Q: The target is a YbjN domain-containing protein from Corynebacterium durum: MSFPKITMDRLESIVKEEDLVYDIDLNDGELGLGFPDMAVWFNISEDVLRTYAYWRGELTVAEDIRKAYFVANDLNSKLLSPKILVNSNEDNNRAKIMFEHSVLNHPGMTDEQLLAQVRMEIGSFVYASEQMKEIFPHVVDWEEEQED

The starting design is a 68-residue minibinder: MTREEIIQLILENHQFVHRGHLMAIVELFRKISPEERQEIYDYLFDYAKGYDPQLQRFVRRIIYELEQ

The predicted pose of the binder on its target:
């Protein structure tokens, strides 16, 4: 028995049915979902579906960057998903927080399994982004441009 | 729009996935010289170096769409 591979077409069908704002990056061959506080990208290879997002907030204070590493380790120890990472530039004291989750694409999965996987990943990324907003409320400067 | 205004628009919008945002910026780039485009790319790639791969990606998306 074989399960169908995860493909861009199958992901696009799911996000359309979920009425999510999305686009396809033809240069990198990835599907992106737009949320107010992050962009979530799906990368599909023969072996892996890799899902990742960058939280919108930018960290520019050394204390916040140090705190971000602690927070990432703390949440990684408590959550099944996502993996939380800190990308920092030592030269200009800037950092961004990244969320990531990977699942095998061999032998693949049914439509019901893929829908459940996508919903779990999105829910976990949304939860992680809400945690960042709560921990770094002073970094959040975009809520004035969006409705409550 | 000035170079500085274009850069600021990109910095404020590179996190949005909606294709309309990307293409609006692409159309602004169509109106400026290739030399000025390259100066903006160089600035943004350097600005994002080491911490903001999403900004670098957004710049690559602009370049790709301009070539189409």
């Amino acid at each position: 028995m074989s399960f169908p591979k995860i493909t861009m077409d199958r992901l696009e069908s799911i996000v359309k049915e979920e009425d999510l704002v999305y686009d396809i990056d033809l240069n990198d061959g990835e599907l992106g979902l737009g949320f107010p506080d992050m962009a979530v990208w799906f990368n599909i290879s023969e072996d892996v579906l890799r899902t990742y997002a960058y939280w919108r907030g930018e960290l520019t204070v050394a204390e916040d960057i140090r705190k971000a590493y602690f927070v990432a380790n703390d949440l990684n120890s408590k959550l099944l998903s996502p993996k939380i990472l800190v990308n920092s530039n030592e030269d200009n004291n800037r950092a961004k927080i990244m969320f990531e989750h990977s699942v095998l694409n061999h032998p693949g999965m049914t439509d019901e399994q893929l829908l459940a996987q996508v919903r779990m990943e999105i829910g976990s990324f949304v939860y992680a982004s809400e945690q960042m907003k709560e921990i770094f409320p002073h970094v959040v400067d975009w809520e004035e441009e969006q409705e409550d | 729009m000035t170079r500085e205004e274009i850069i600021q628009l990109i910095l404020e919008n590179h996190q949005f996935v909606h294709r309309g945002h990307l293409m609006a910026i692409v159309e602004l780039f169509r109106k400026i010289s290739p030399e000025e485009r390259q100066e903006i790319y160089d600035y943004l790639f350097d600005y994002a170096k080491g911490y903001d791969p999403q900004l670098q990606r957004f710049v690559r998306r602009i370049i790709y769409e301009l070539e189409q």

Where do they meet?

A: Mostly on the target's strands and adjoining loops, which present an acidic patch (Asp23, Asp25, Asp28, Glu30), aromatic residues (Trp41, Tyr52, Tyr54) and the basic Arg56, Arg94 and Lys96. The binder mainly uses its fourth helix and the loops around Val17 and Tyr51. All structures and binding effects here are computed, not measured.

Q: Is Arg57Phe expected to be affinity-enhancing or affinity-reducing?

A: Expected to be strongly reducing. Arg57, in the binder's fourth helix, forms salt bridges with target Asp25, Asp28 and Glu30, rests against Trp41 and hydrogen-bonds to Tyr52. Phenylalanine offers neither charge nor hydrogen bonding, which may explain why this candidate cannot be placed reliably.

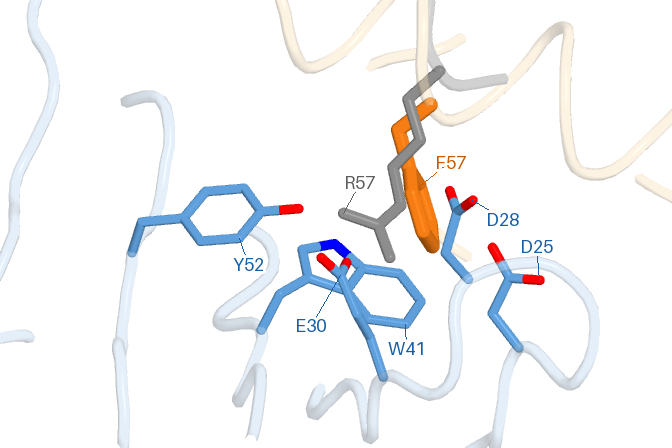
Arg57Phe, with the old side chain gray, the new one orange, and target Asp25, Asp28, Glu30, Trp41 and Tyr52 blue. Each close-up shows one of several predicted models, with close polar atoms joined by dashes; the text counts only contacts that most of the models share.

Q: Can you tell me whether Arg61Asp improves or worsens binding?

A: It worsens predicted binding. One helical turn along, binder Arg61 pairs with target Asp23 and lies against Asp25. Aspartate probably turns attraction into repulsion, though its position is uncertain.

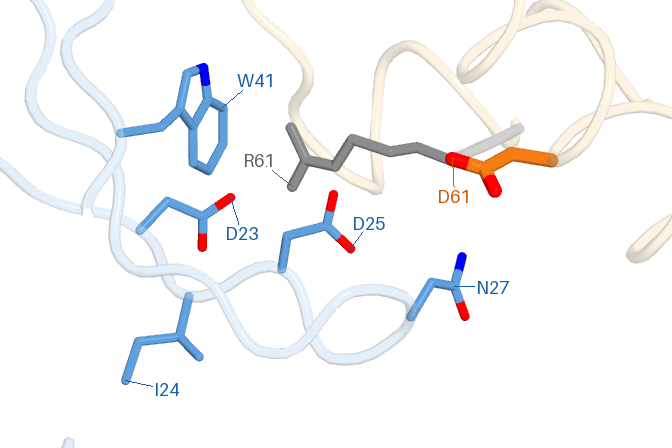
Arg61Asp beside target Asp23 and Asp25.

Q: Is Val17Lys/His18Met/Gly50Leu/Tyr51Trp predicted to bind more strongly?

A: No, it is predicted to bind far more weakly. Both binder loops change: Val17 normally covers target Gly32, Leu33 and Gly34, His18 meets target Val21, and Gly50 and Tyr51 lie by target Ser88 and Asn89. No dependable pose emerges, and no single mutation can be blamed.

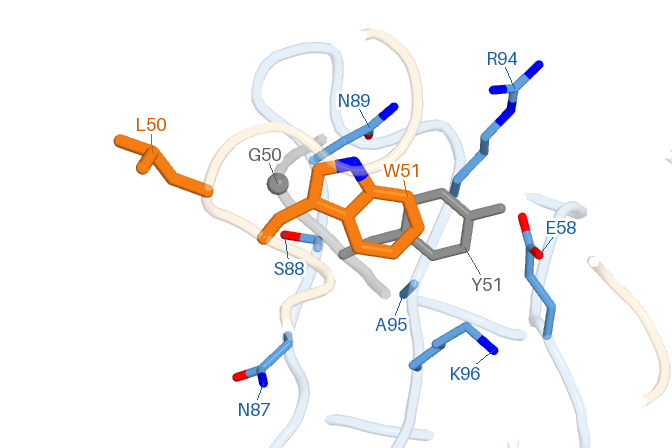
Tyr51Trp and Gly50Leu near target Glu58, Ser88, Asn89 and Arg94.

Q: Does Glu12Ala/Gln15Phe/Val17Arg/Tyr47Gly make this a weaker binder?

A: Yes, much weaker in the prediction. It replaces binder Glu12 and Gln15 near target Arg56, puts a long charged chain at Val17's close-fitting site, and removes Tyr47's hydrogen bond to target Arg94. Any of these could matter, since the new arrangement is unresolved.

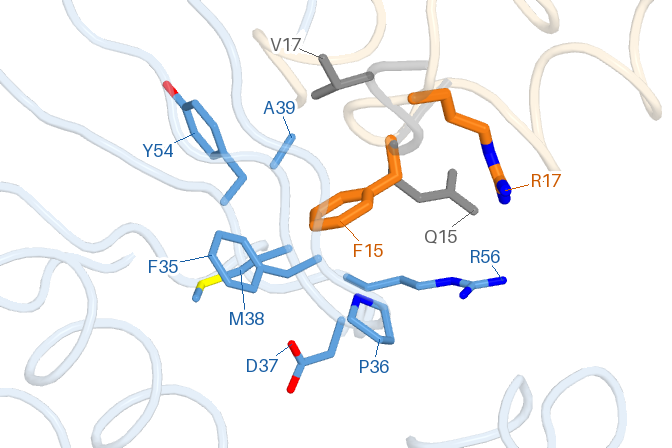
Val17Arg and Gln15Phe laid onto the earlier design's pose, near target Ala39, Tyr54 and Arg56.

Q: Classify Arg57Leu as affinity-enhancing, affinity-reducing or neutral.

A: Sharply affinity-reducing, as modelled, with no trustworthy pose. Leucine might suit target Trp41, but presumably cannot make up for arginine's pairing with the surrounding acids.

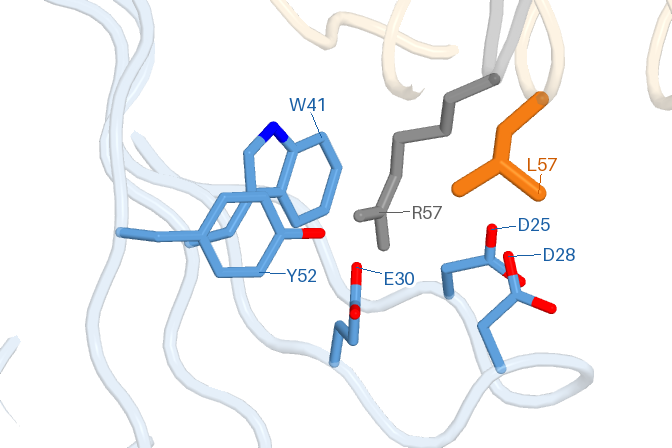
Arg57Leu among target Asp25, Asp28, Glu30 and Trp41.

Q: Describe the change in predicted affinity from Asp52Asn.

A: Predicted affinity rises, and this becomes the working design. Both residues, in the loop before the binder's fourth helix, lie against target Lys96, so the contacts don't explain the gain. Shedding a negative charge near target Glu58 might help.

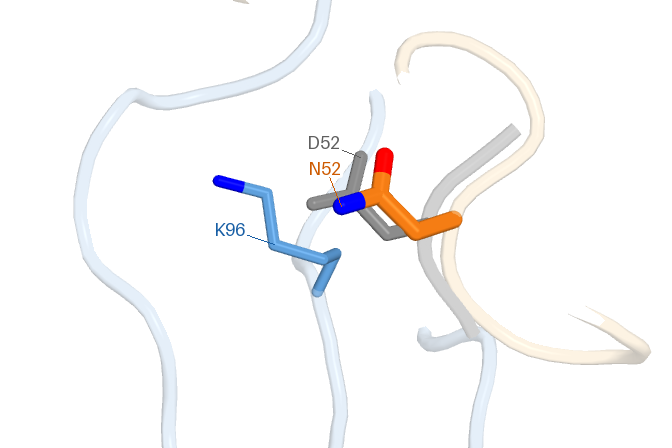
Asp52Asn beside target Lys96.

Q: Is Gly50Asp expected to enhance or reduce affinity?

A: Expected to do neither, so glycine stays. Either residue in this binder loop only grazes target Asn87, Ser88 and Asn89, and the carboxylate finds no partner.

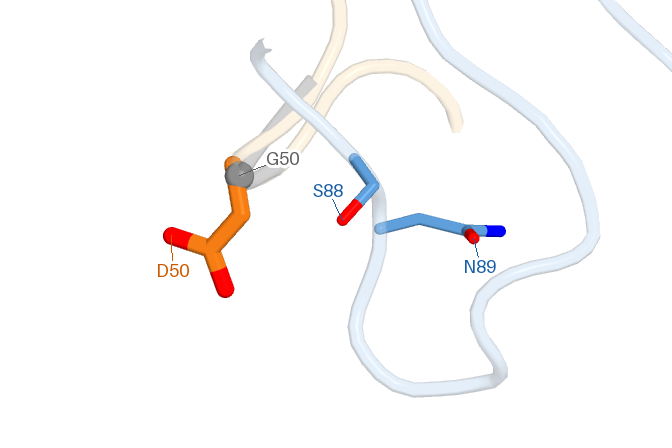
Gly50Asp near target Ser88 and Asn89.

Q: Does Phe16Ile improve or worsen binding?

A: Neither; the prediction looks neutral, and phenylalanine stays. Binder Phe16 leans on target Arg56, whereas isoleucine makes no lasting contact. Binder Arg19 also loses its salt bridge to target Asp23, suggesting that neither interaction is decisive here.

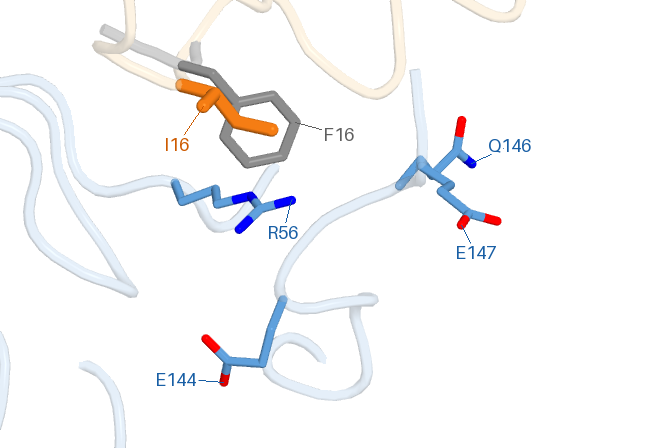
Phe16Ile near target Arg56 and Glu144.

Q: Is Arg57Tyr predicted to bind more strongly?

A: No, predicted binding is far weaker, and the pose is doubtful. Tyrosine can donate a hydrogen bond and contact aromatic rings, but apparently that is no substitute for a positive charge facing target Asp25, Asp28 and Glu30.

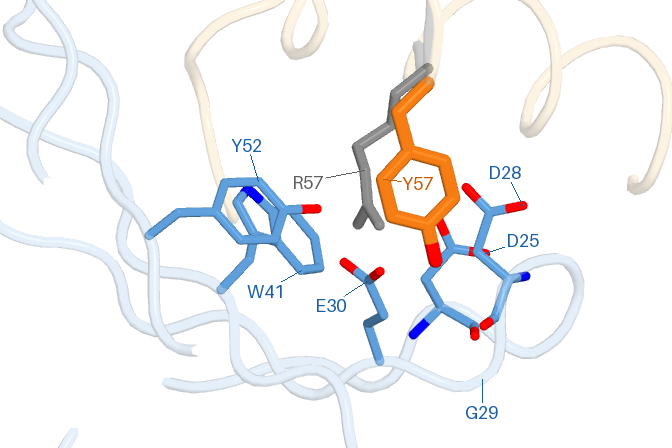
Arg57Tyr laid onto the earlier design's pose, near target Asp25, Asp28, Glu30 and Trp41.

Q: Might Gly50Ser make this a weaker binder?

A: Yes, it is predicted to be weaker. Serine brushes target Asn87, Ser88 and Asn89 as glycine does, plus Glu90. These contacts don't explain the drop, and simple crowding seems unlikely because the larger aspartate is tolerated.

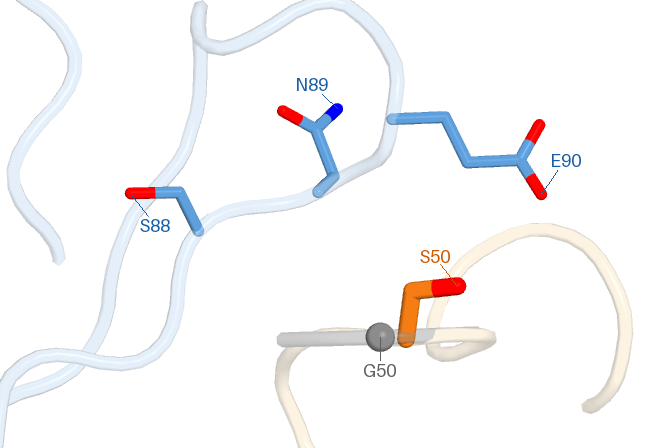
Gly50Ser near target Ser88, Asn89 and Glu90.

Q: How would you classify Gly50His/Gln54Met/Arg57Asn/Arg61Lys?

A: Strongly affinity-reducing in the prediction, without a reliable pose. Binder Gln54 normally meets target Tyr54, while Arg57 and Arg61 engage the acidic patch. Losing the charge at 57 is a plausible cause, although the other mutations may contribute.

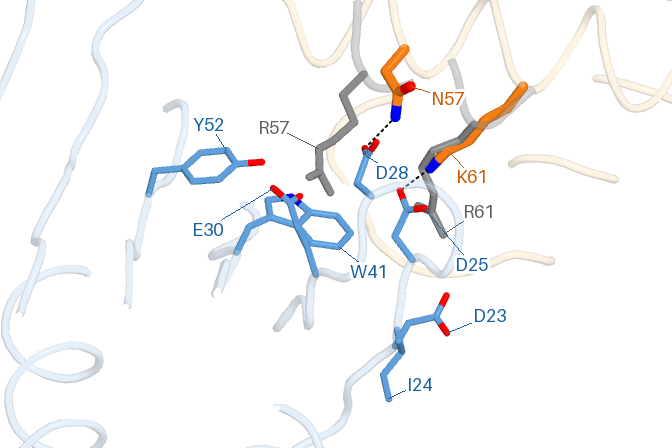
Arg57Asn and Arg61Lys near target Asp23, Asp25, Asp28 and Glu30.

Q: What happens to predicted affinity with Arg19His/Tyr51His/Gln54Ser/Tyr64Ser?

A: Predicted affinity falls steeply. Side chains shorten across the interface: binder Arg19 at target Asp23, Tyr51 at target Glu58, Gln54 at target Tyr54, and Tyr64 at target Leu26 and Asn27. The losses may add up, but the new contacts are too uncertain to tell.

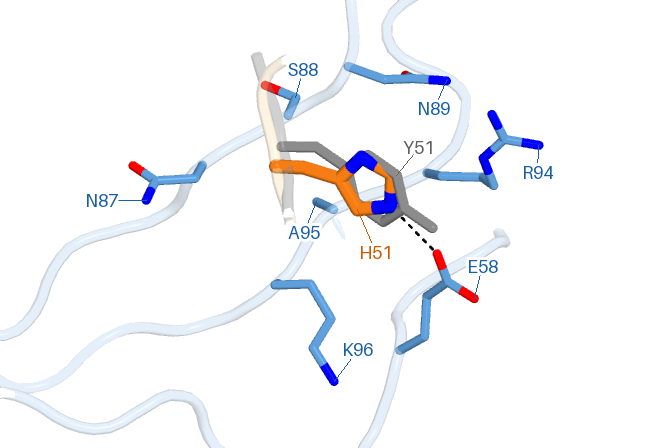
Tyr51His near target Glu58, Ser88, Arg94 and Lys96.

Q: Is Val17Tyr expected to be enhancing or reducing?

A: Expected to be reducing. The binder's valine nestles against target Tyr22, Asp23, Gly32, Leu33, Gly34, Ala39 and Trp41. Tyrosine gains a hydrogen bond to Asp23 but keeps contact only with that residue and Trp41. Glycines leave a strand's backbone exposed, and a compact side chain probably fits that surface better.

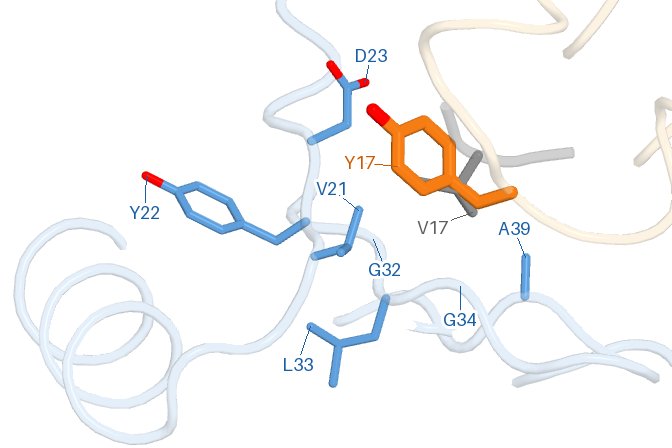
Val17Tyr near target Asp23, Gly32, Gly34 and Ala39.

Q: Can you tell me whether Arg57Lys improves or worsens binding?

A: It greatly improves predicted binding and joins Asp52Asn in the working design. Lysine retains the salt bridges to target Asp25, Asp28 and Glu30 and the contact with Trp41, loses the hydrogen bond to Tyr52, and now rests against Asp25. Its compact charged tip may fit among the carboxylates better than arginine's broad, flat one.

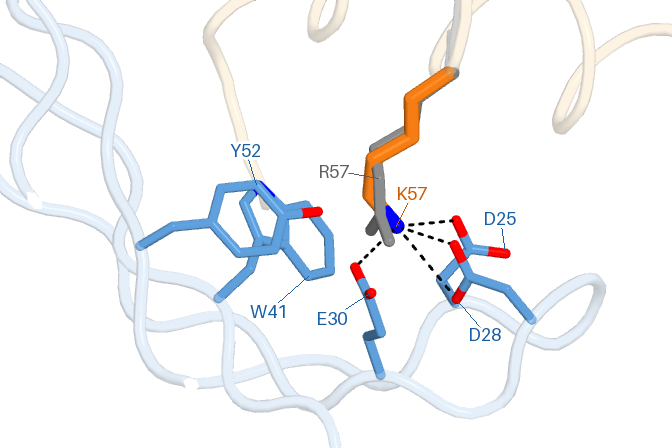
Arg57Lys among target Asp25, Asp28, Glu30, Trp41 and Tyr52.

Q: Is Ala24Lys/Ile25Val/Leu28Val/Tyr51Trp predicted to bind more strongly?

A: Yes, predicted binding is stronger, and all four mutations enter the working design. Binder Trp51 gives up tyrosine's hydrogen bond to target Glu58 but lays a larger ring against Glu58, Ser88, Asn89, Arg94, Ala95 and Lys96. Binder Gln15 gains hydrogen bonds to target Lys96 and the Arg56 backbone. The other mutations, in the second helix, have no persistent target contact but could act indirectly, so the credit belongs to the set.

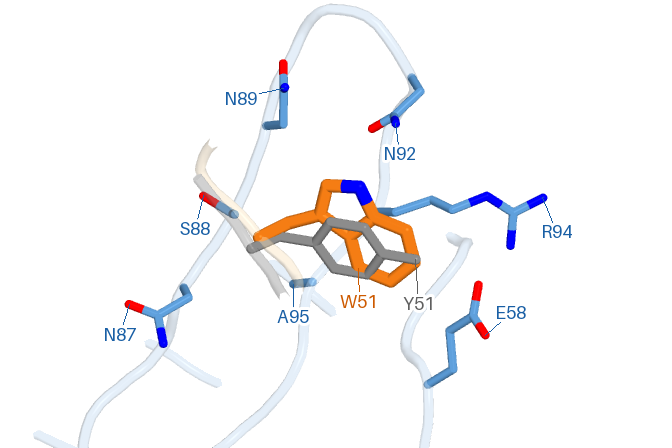
Tyr51Trp near target Glu58, Ser88, Asn89 and Arg94.

Q: I was wondering whether Asn52Asp makes this a weaker binder.

A: Not weaker, just about equivalent as modelled, so asparagine stays. Aspartate now forms a salt bridge with target Lys96 but sits close to the like-charged Glu58. Those effects may cancel, and asparagine's earlier advantage seems to depend on the surrounding sequence.

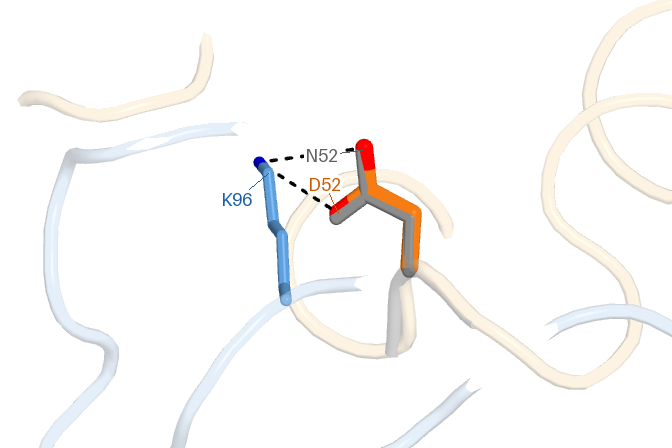
Asn52Asp beside target Lys96.

Q: Classify Arg19Val/Pro53Asp/Gln54Arg/Tyr64Ala as enhancing, reducing or neutral.

A: Predicted to be strongly reducing. Binder Arg54 gains salt bridges to target Asp25 and Glu30, and the Asp53 backbone hydrogen-bonds to target Tyr54. However, binder Val19 scarcely reaches target Asp23, and Ala64 loses target Leu26. Those losses, or removing proline from the start of the fourth helix, may outweigh the new pairings.

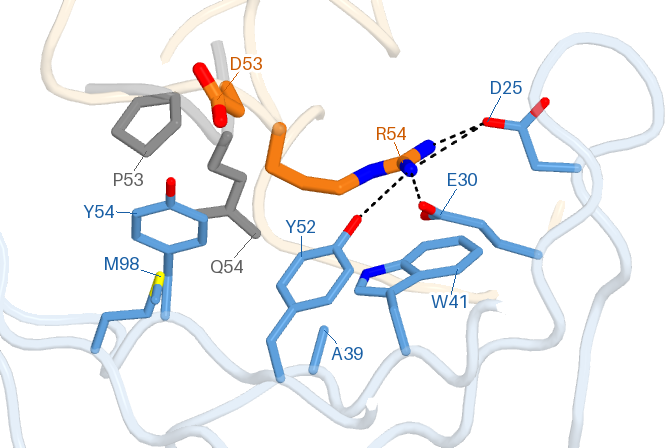
Gln54Arg and Pro53Asp near target Asp25, Glu30, Trp41 and Tyr54.

Q: Describe the change in predicted affinity from His21Leu/Trp51Ser/Asn52Tyr/Tyr64Gln.

A: Predicted affinity drops sharply. Of tryptophan's partners, binder Ser51 keeps only target Ser88 and Asn89. Binder Gln64 hydrogen-bonds to target Asn27 but leaves Leu26, and binder Leu21 loses histidine's faint contact with target Glu145. Binder Tyr52 adds contact with target Tyr54, probably too little to offset the lost aromatic surface, though the effects can't be separated.

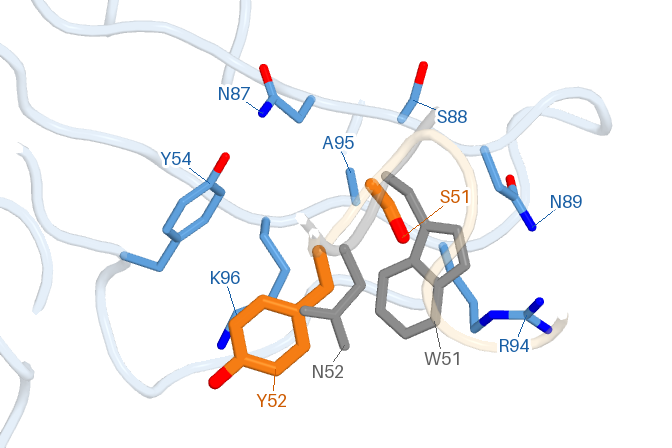
Trp51Ser and Asn52Tyr near target Tyr54, Ser88, Asn89 and Lys96.

Q: Is Gln15Lys expected to enhance or reduce affinity?

A: Expected to do neither, and glutamine stays. Binder Gln15 hydrogen-bonds to target Arg56 and Lys96, while lysine only skims Ala39 and Arg56. These loop hydrogen bonds may contribute little overall, perhaps because water can replace them.

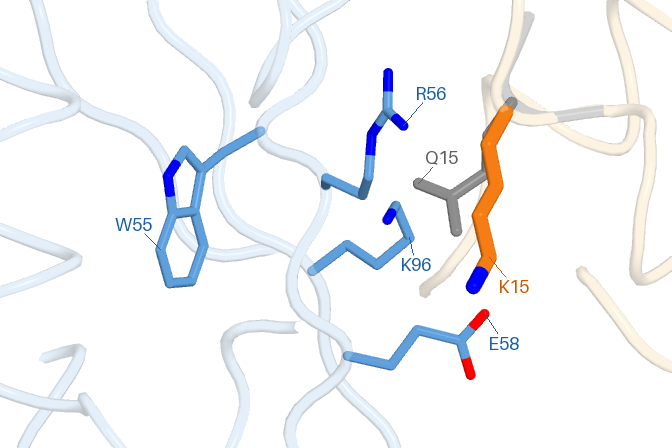
Gln15Lys near target Arg56, Glu58 and Lys96.

Q: Which candidate ranks highest overall?

A: The one carrying Ala24Lys/Ile25Val/Leu28Val/Tyr51Trp/Asp52Asn/Arg57Lys: MTREEIIQLILENHQFVHRGHLMKVVEVFRKISPEERQEIYDYLFDYAKGWNPQLQKFVRRIIYELEQ

Its predicted binding is far better than the starting design's, and its interface is modelled with confidence.

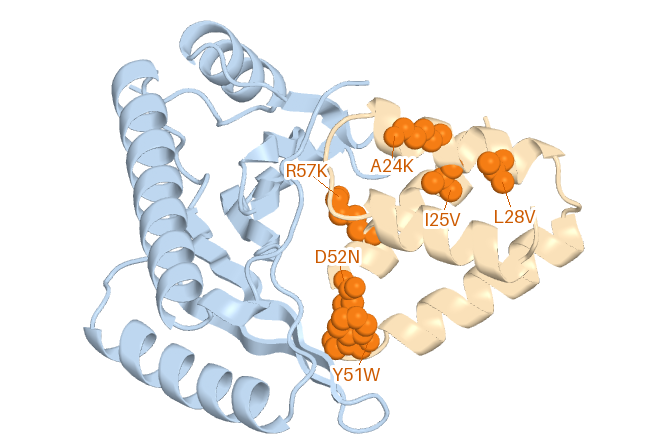
The whole final complex, with the target pale blue, the binder pale orange and side chains that differ from the start as orange spheres.

Q: What does this target want from a binder?

A: Above all, the predictions favor positive charge facing its acidic patch: lysine in preference to arginine at binder position 57, supported by Arg61. They favor compact valine over tyrosine at 17, against the target's glycine-bearing strand. A large aromatic at 51, Tyr64 against target Leu26 and Arg19 against target Asp23 also look useful, though that evidence comes from combined mutations. Binder positions 15 and 16 appear more forgiving, and asparagine at 52 matches or beats aspartate.

The predictions argue against uncharged residues at 57, an acid at 61, serine at 50, and shrinking several interface side chains at once, even when new salt bridges form elsewhere.